User: The target is a winged helix-turn-helix transcriptional regulator from Methanosarcinaceae, and the binder is a nanobody.

Target sequence: MEKKKLIVASNDDDYLRYFVIDKNLNEKERKILSLLRRSSCRHILIQLLNNPDLNNKDLSLAVGLSPSTISWNLNKLVEAGVIERKKTGRISNFTIIDPTAVVELLICYKESFLDTLVDSFIETWEFKNSK

Starting nanobody: QVQLQESGGGLVQAGGSLRLSCVASGRTSSANIMVWFRQAPGKERKFVAAILLERTGYAESVKGRFTISRDNAKNTVHLQMNSLKPEDTAVYYCHSFRYSSGESYWGKGTQVTVSS

Co-folded model of the target and the binder:
């Protein structure tokens, strides 16, 4: 077998995504995917994947959105059950409930987001998880 | 840059079990999709099962009978095949696909023969 055959690579990618994700997507994963399609939610989730337990101020700086905009999106993510709020004193930190599911969806649907931050995240994440 | 080696094939009676292994060497990543395909004589290669991180997918014809798993510490993917039927007879191929690069790698295959 050769390292890479010239065959229908793009068709193979769609075929694998169907069998791994599309066919078996549950309600929770559909919610995660729908929120990932909103750029503000997607970028917050990417930041939380890179640095768990960030607060609103950290996310506002990292994503480049106002604190009120970040707070609004965080509330949507909490209400959807995608992230949880953890209070430490007067500060609320946020963490993703199922980070593996978020990473799986980012990888499998990366082409549909049209977002170079997704591409950069996946490349960095693959490097950290390669031997 | 990735080499895949399958093992565990053989001859088994209908109703029996086999466990296939695919060992990956070279530059590997847990973000690679790892796939089992099979090809019966004179037929097209068909999807069997795939794994990405913790998520698995199966062809309908093997669902409930076959289980794919991954041991990242050993860079090994397994296919546990239970309740084997003569129609499961095929060469089974391990396949690795990396989304970030589009790189695709294939093993040489292992023969599974299920006698009635």
């Amino acid at each position: 077998m050769e390292k890479k055959k010239l065959i229908v690579a793009s068709n193979d990618d769609d075929y694998l995504r169907y069998f791994v994700i599309d066919k078996n997507l549950n309600e929770k994963e559909r919610k995660i995917l729908s929120l990932l399609r909103r750029s503000s939610c997607r970028h917050i989730l990417i930041q939380l994947l890179n640095n768990p337990d960030l607060n609103n101020k950290d996310l506002s700086l990292a994503v480049g959105l106002s604190p009120s905009t970040i707070s609004w999106n965080l509330n949507k993510l909490v209400e959807a059950g995608v992230i949880e709020r953890k209070k430490t004193g007067r500060i609320s930190n946020f963490t993703i409930i199922d980070p593996t599911a978020v990473v799986e969806l980012l990888i499998c649907y990366k082409e549909s987001f049209l977002d170079t931050l997704v591409d950069s995240f996946i490349e960095t994440w693959e490097f950290k998880n390669s031997k | 840059q990735v080499q895949l080696q399958e093992s565990g094939g053989g001859l088994v009676q209908a109703g029996g079990s086999l466990r296939l292994s695919c060992v990956a060497s070279g530059r590997t990543s847990s973000a690679n999709i790892m796939v089992w395909f099979r090809q019966a004589p004179g037929k097209e290669r068909k999807f069997v099962a795939a794994i990405l991180l913790e998520r698995t997918g199966y062809a309908e014809s093997v669902k409930g009978r076959f289980t794919i798993s991954r041991d990242n510490a050993k860079n090994t993917v397994h296919l546990q095949m239970n309740s084997l039927k003569p129609e499961d007879t095929a060469v089974y191929y391990c396949h690795s696909f990396r989304y970030s690069s589009g790189e695709s790698y294939w093993g040489k295959g292992t023969q599974v023969t299920v006698s009635s």

Where does the nanobody sit?

Model: It covers a mostly helical site that includes target Y15 and F19, the stretch from T100 to I107, and W125 and E126. Numbering is sequential along each chain and follows no antibody scheme. The structures are computer models, and every effect on binding is predicted from them, not measured.

User: What does L to K at binder position 52 do in the first trial?

Model: It scores far below the starting design, which remains the reference, meaning the best design so far. L52 in CDR2 lightly brushes target V20, E104, I107 and C108, and with lysine no reliable pose emerges. A charge may be hard to accommodate among these mostly nonpolar neighbours.

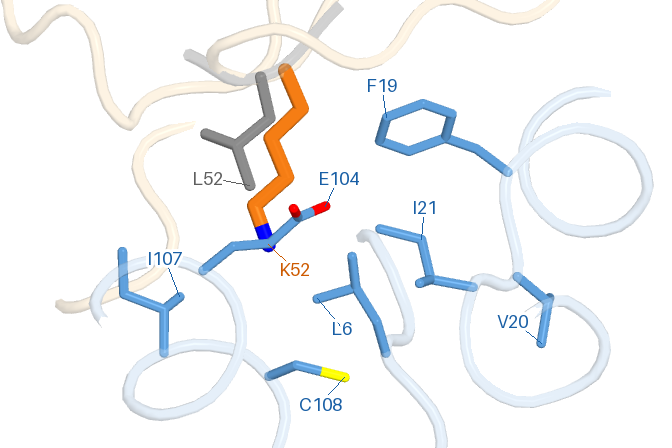
L to K at position 52 near target V20, E104 and I107, with the old side chain gray, the new one orange and target residues blue. Throughout, dashed lines are the polar contacts of just the one model drawn; the description keeps to bonds found in a majority of the models.

User: And T to P at position 56?

Model: That is a predicted loss. T56 in CDR2 only grazes target V20 and N24, yet the variant cannot be placed with confidence. Proline may restrict the backbone unfavorably.

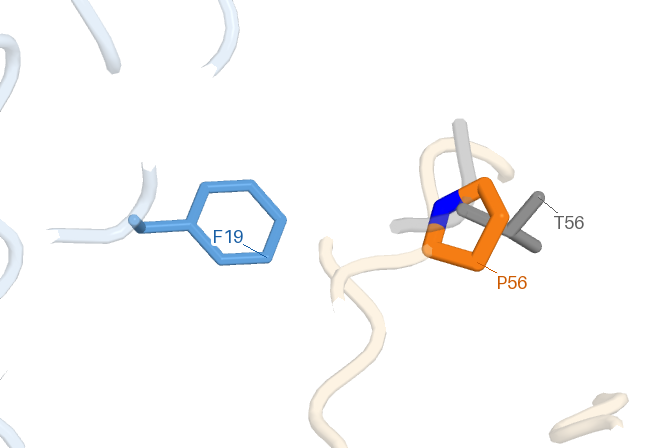
T to P at position 56, with target F19.

User: What about A to L at position 31, E to L at 54 and Y to L at 99 together?

Model: They score about level with the reference and are not kept. The pose shifts, and CDR1 position 31 loses target W125 and E126. In CDR2, L54 retains the old contacts and adds target A101. In CDR3, L99 gives up target D13, keeps I107 and reaches I122 and E126. These gains and losses may cancel.

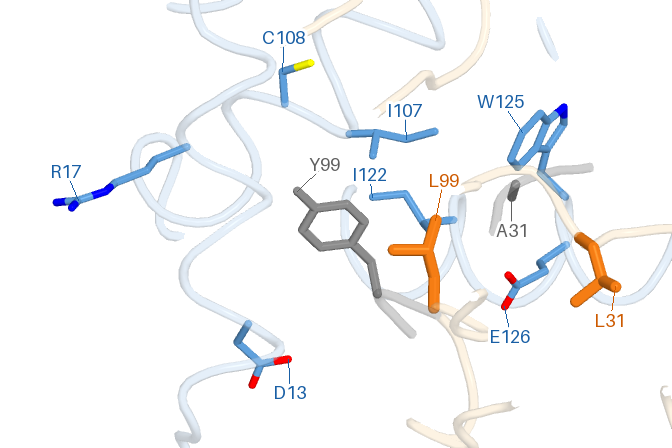
Y to L at position 99 and A to L at 31, with target D13, I107, W125 and E126.

User: How does G to Q at position 102 fare?

Model: It ranks lower. This CDR3 glycine has no stable contact with the target, and the variant's pose is uncertain, so contacts do not explain the result.

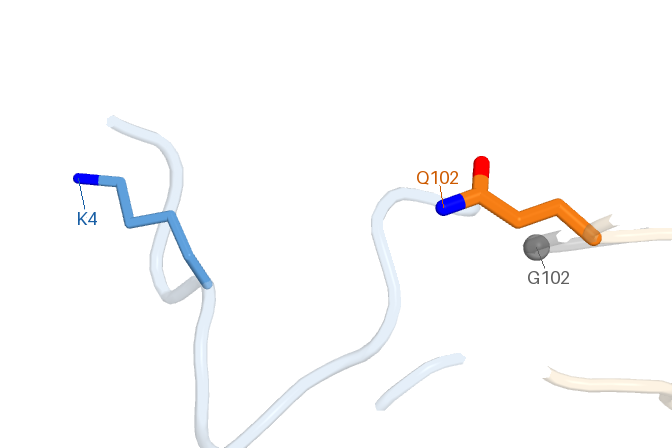
G to Q at position 102, with target K4.

User: R to G at position 55?

Model: The mutation is predicted to be very harmful. R55 in CDR2 forms a salt bridge with target E29, hydrogen-bonds to the V20 backbone and rests against V20, I21 and E104. Glycine has no side chain to do this work, which probably explains why no dependable pose remains.

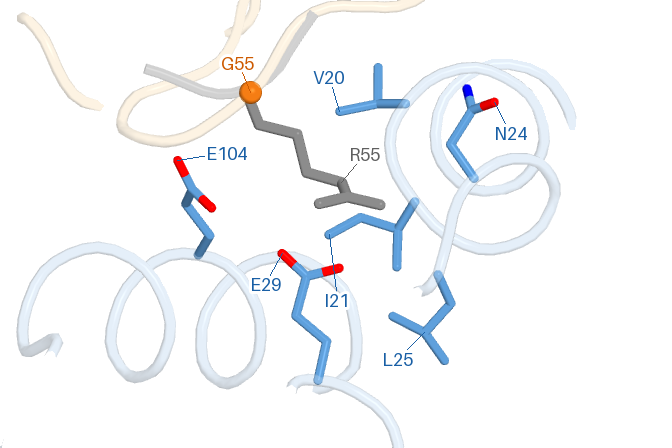
R to G at position 55, overlaid on the earlier pose, with target V20, E29 and E104.

User: Suppose S to D at position 30, A to H at 31 and R to I at 55 are combined?

Model: The combination scores below the reference. Beforehand, binder S30 and A31 lie by target W125, and R55 pairs with target E29; afterwards the placement is unclear. Isoleucine cannot form that salt bridge, but this trial isolates none of the mutations.

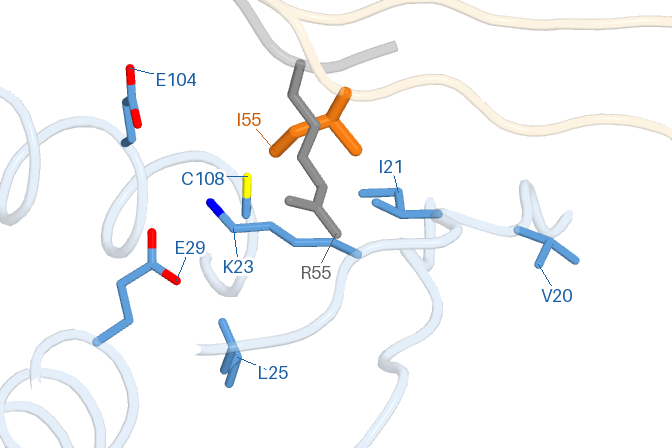
R to I at position 55, with target V20, E29 and E104.

User: What happens with T to S at position 28?

Model: It is predicted to be harmless, with no gain, so T28 stays. The pose shifts, but either CDR1 residue bonds to target K131 backbone to backbone, which needs no particular side chain.

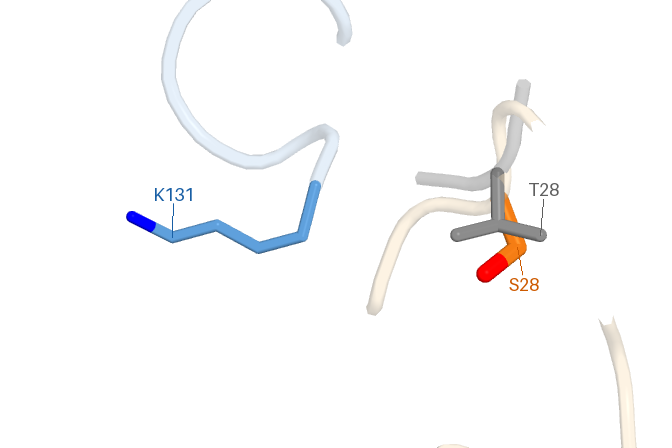
T to S at position 28, with target K131.

User: And Y to T at position 99?

Model: This ranks higher and becomes the reference. Tyrosine hydrogen-bonds to target D13, whereas threonine, in a shifted pose, bonds to target E126 and still touches I107. The smaller polar residue may let CDR3 settle better against the E126 helix.

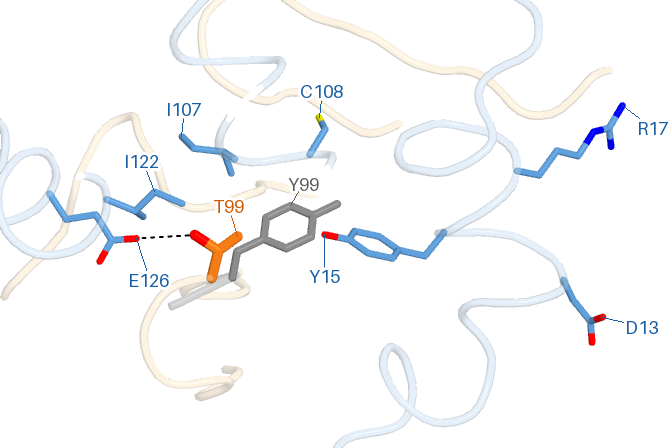
Y to T at position 99, with target D13, I107 and E126.

User: What of L to I at position 53, T to R at 99 and S to E at 104?

Model: Together they give a predicted gain, and all are carried forward. In CDR2, I53 touches target T100, V103, E104 and W125, as leucine does. R99 trades threonine's hydrogen bond to target E126 for a salt bridge with E111, a bond to the I107 backbone and contact with K110. In CDR3, where serine has no lasting partner, binder E104 meets target V8 and hydrogen-bonds to the A9 backbone. The pose also shifts, bringing binder V35 and F37 against target Y15. No single mutation can take the credit.

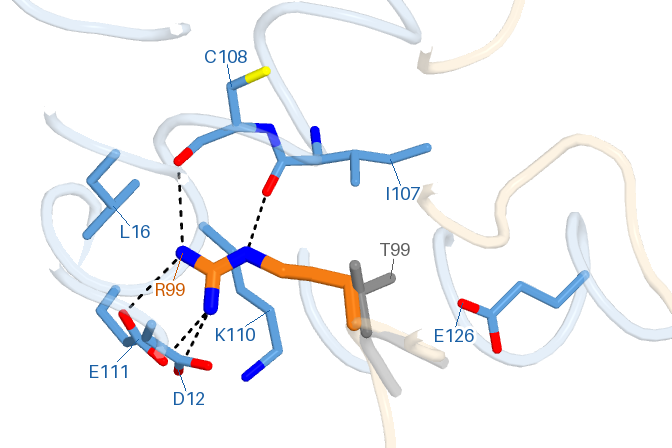
T to R at position 99, with target I107, K110 and E111.

User: How about S to K at position 100?

Model: It brings a large predicted loss. S100 in CDR3 hydrogen-bonds to target E126 through both backbone and side chain. Lysine keeps the contact with target E123 but loses both bonds, suggesting that a small hydroxyl suits this acidic spot better than a long, positive side chain.

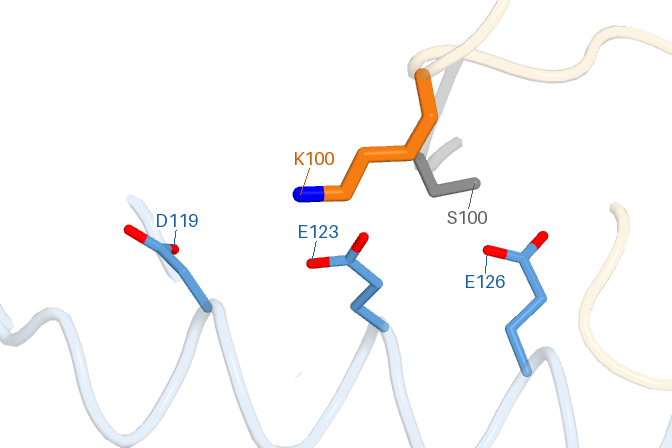
S to K at position 100, with the old binder overlaid on the new pose, near target E123 and E126.

User: I to V at position 53?

Model: Valine scores below the reference. One carbon smaller, it keeps target E104 and W125 but loses T100 and V103 as the pose moves. It seems too short to fill this patch.

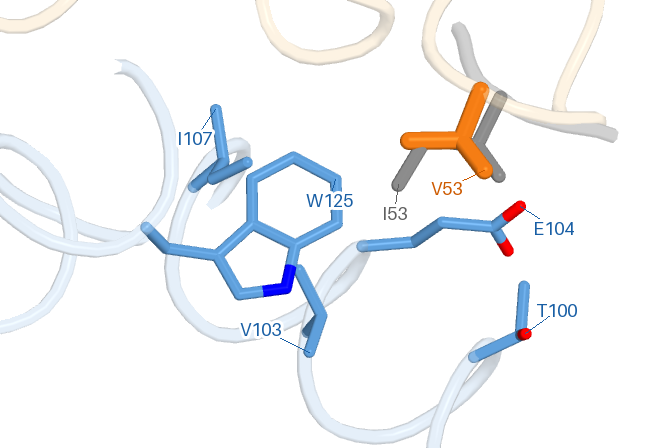
I to V at position 53, with target T100, V103, E104 and W125.

User: What does R to V at position 55 do?

Model: It ranks far lower. Valine holds on to target E104, but arginine's salt bridge with E29 and its bonds to the F19 and N24 backbones disappear. The shifted binder also loses contacts with target Y15 and Y18. As with glycine and isoleucine, the missing reach and charge are a likely cause.

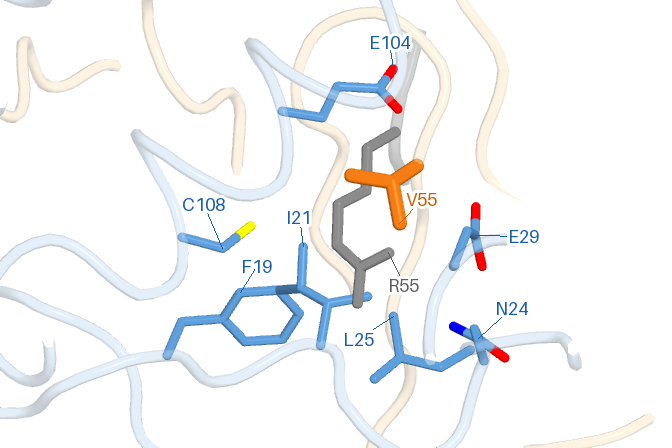
R to V at position 55, with target F19, N24, E29 and E104.

User: And S to H at position 30?

Model: The ranking is essentially unchanged, so the reference stands. Serine skims target W125 and N129, while histidine lies against N129 and forms a backbone hydrogen bond with it. Binder R55 meanwhile loses target F19, perhaps offsetting that addition.

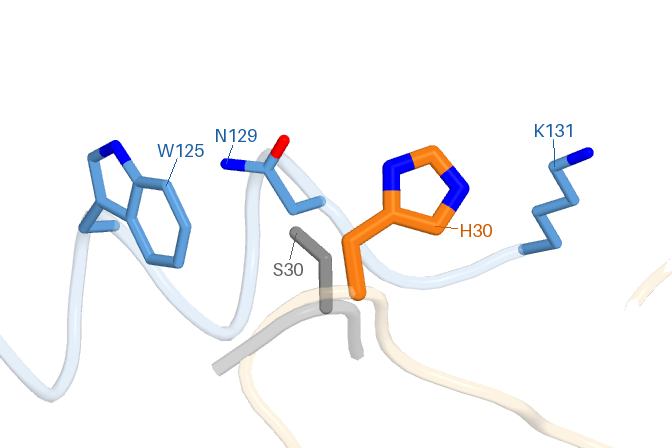
S to H at position 30, with target W125 and N129.

User: What about E to W at binder position 104?

Model: Tryptophan is predicted to be strongly harmful. Glutamate touches target V8 and bonds to the A9 backbone, whereas the variant has no trustworthy pose. The bulky ring presumably cannot replace that polar interaction.

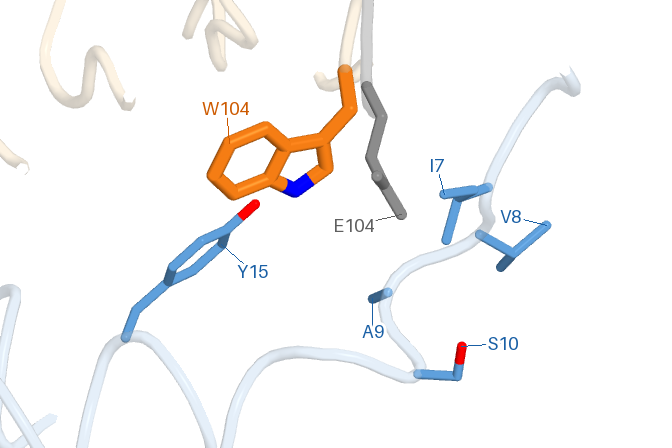
E to W at binder position 104, overlaid on the earlier pose, with target V8 and A9.

User: I to F at position 53?

Model: It scores far below the reference. Phenylalanine keeps target E104 but leaves T100, V103 and W125 for I107 and C108, and contacts rearrange elsewhere as the binder shifts. The ring is probably too large for the space isoleucine occupies.

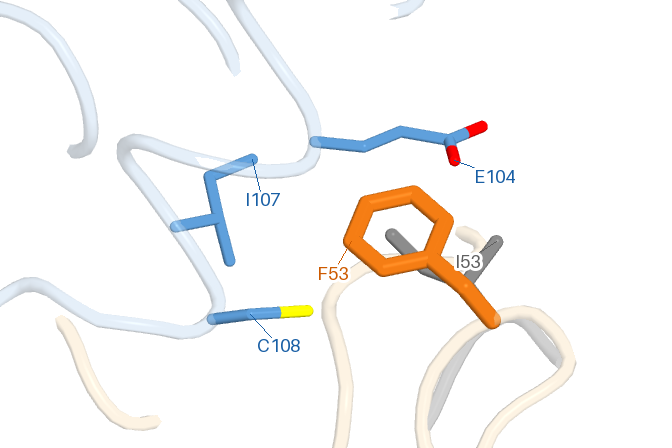
I to F at position 53, with the old binder overlaid on the new pose, near target E104, I107 and C108.

User: How does E to M at binder position 104 compare?

Model: The predicted loss is large. Methionine still touches target V8, but the bond to the A9 backbone is gone and the pose moves. Taken with tryptophan, this suggests that glutamate's hydrogen bond matters more than nonpolar contact here.

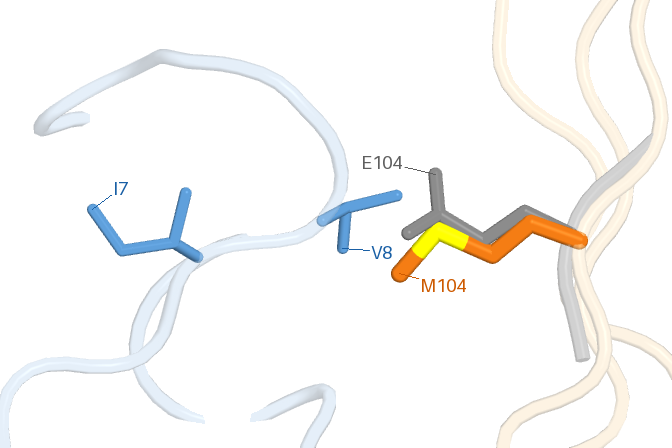
E to M at binder position 104, with the old binder overlaid on the new pose, near target I7 and V8.

User: And S to Y at position 30?

Model: Tyrosine is predicted to be helpful and joins the reference. It rests against both target W125 and N129, which serine hardly reaches. Binder A31 moves from target W125 to N129, and binder T28 and S29 lose hydrogen bonds to the target backbone. The aromatic contact with W125, which histidine does not make, may outweigh those losses.

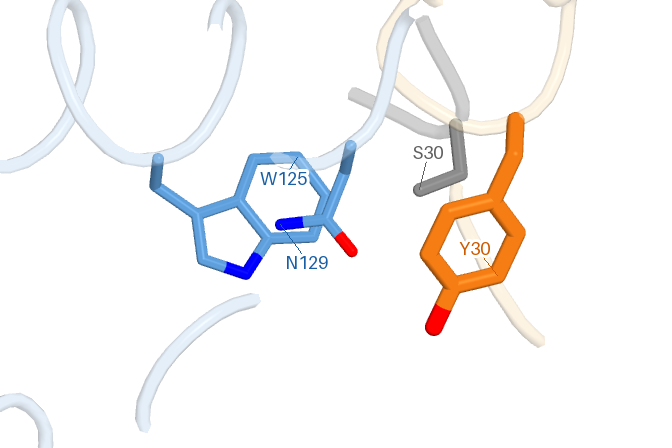
S to Y at position 30, with target W125 and N129.

User: What about A to V at position 31, L to F at 52 and R to G at 99?

Model: That set ranks far lower and is dropped. In the reference, A31 touches target E126 and N129, L52 lies against target F19 and I107, and R99 pairs with target E111. The variant has no convincing pose. Crowding or the missing salt bridge could be responsible, but the trial cannot separate them.

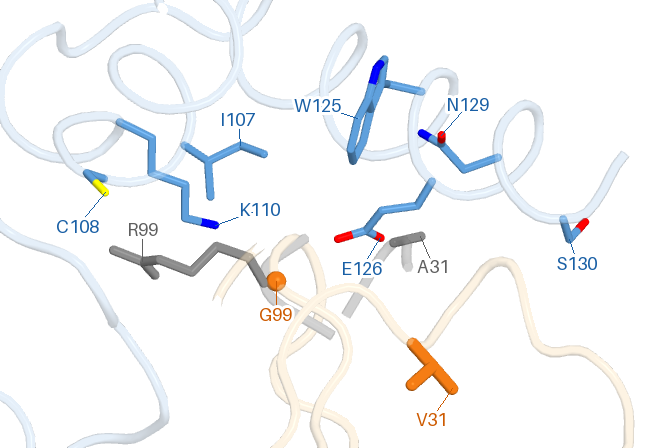
R to G at position 99 and A to V at 31, with target I107, K110, E126 and N129.

User: Which design is best overall?

Model: The best carries S to Y at position 30, L to I at 53, Y to R at 99 (by way of T) and S to E at 104. It scores far above the start, and its interface is predicted with confidence.

Final sequence: QVQLQESGGGLVQAGGSLRLSCVASGRTSYANIMVWFRQAPGKERKFVAAILIERTGYAESVKGRFTISRDNAKNTVHLQMNSLKPEDTAVYYCHSFRRSSGEEYWGKGTQVTVSS

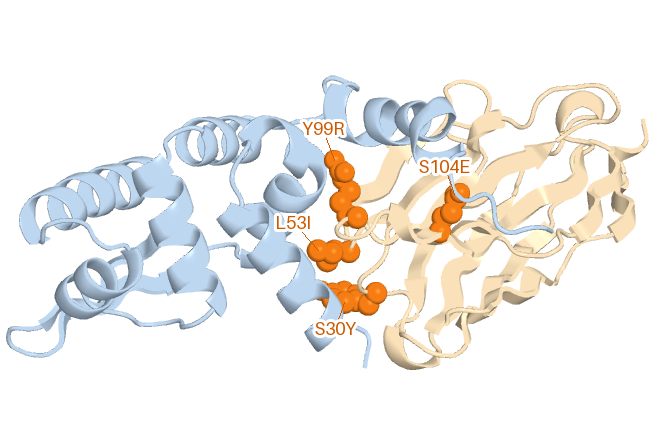
The whole final complex, with the target pale blue, the binder pale orange and side chains that differ from the start as orange spheres.

User: What does this target want from a binder?

Model: In CDR2, the predictions favor arginine at 55 to reach target E29, leucine at 52 against target F19 and I107, and a medium aliphatic residue such as isoleucine at 53, between target T100, V103 and W125.

In CDR3, they favor serine at 100 to bond with target E126 and glutamate at 104 to bond with the target A9 backbone. Arginine at 99 pairs with target E111, though its benefit is never isolated. In CDR1, they favor tyrosine at 30 against target W125 and N129. Binder I33, V35, F47 and F97 cover target Y15 in the model, but no trial varies them.

The predictions argue against lysine at 52, valine or phenylalanine at 53, shorter uncharged residues at 55 and nonpolar replacements at 104. They also disfavor proline at 56, lysine at 100 and glutamine at 102.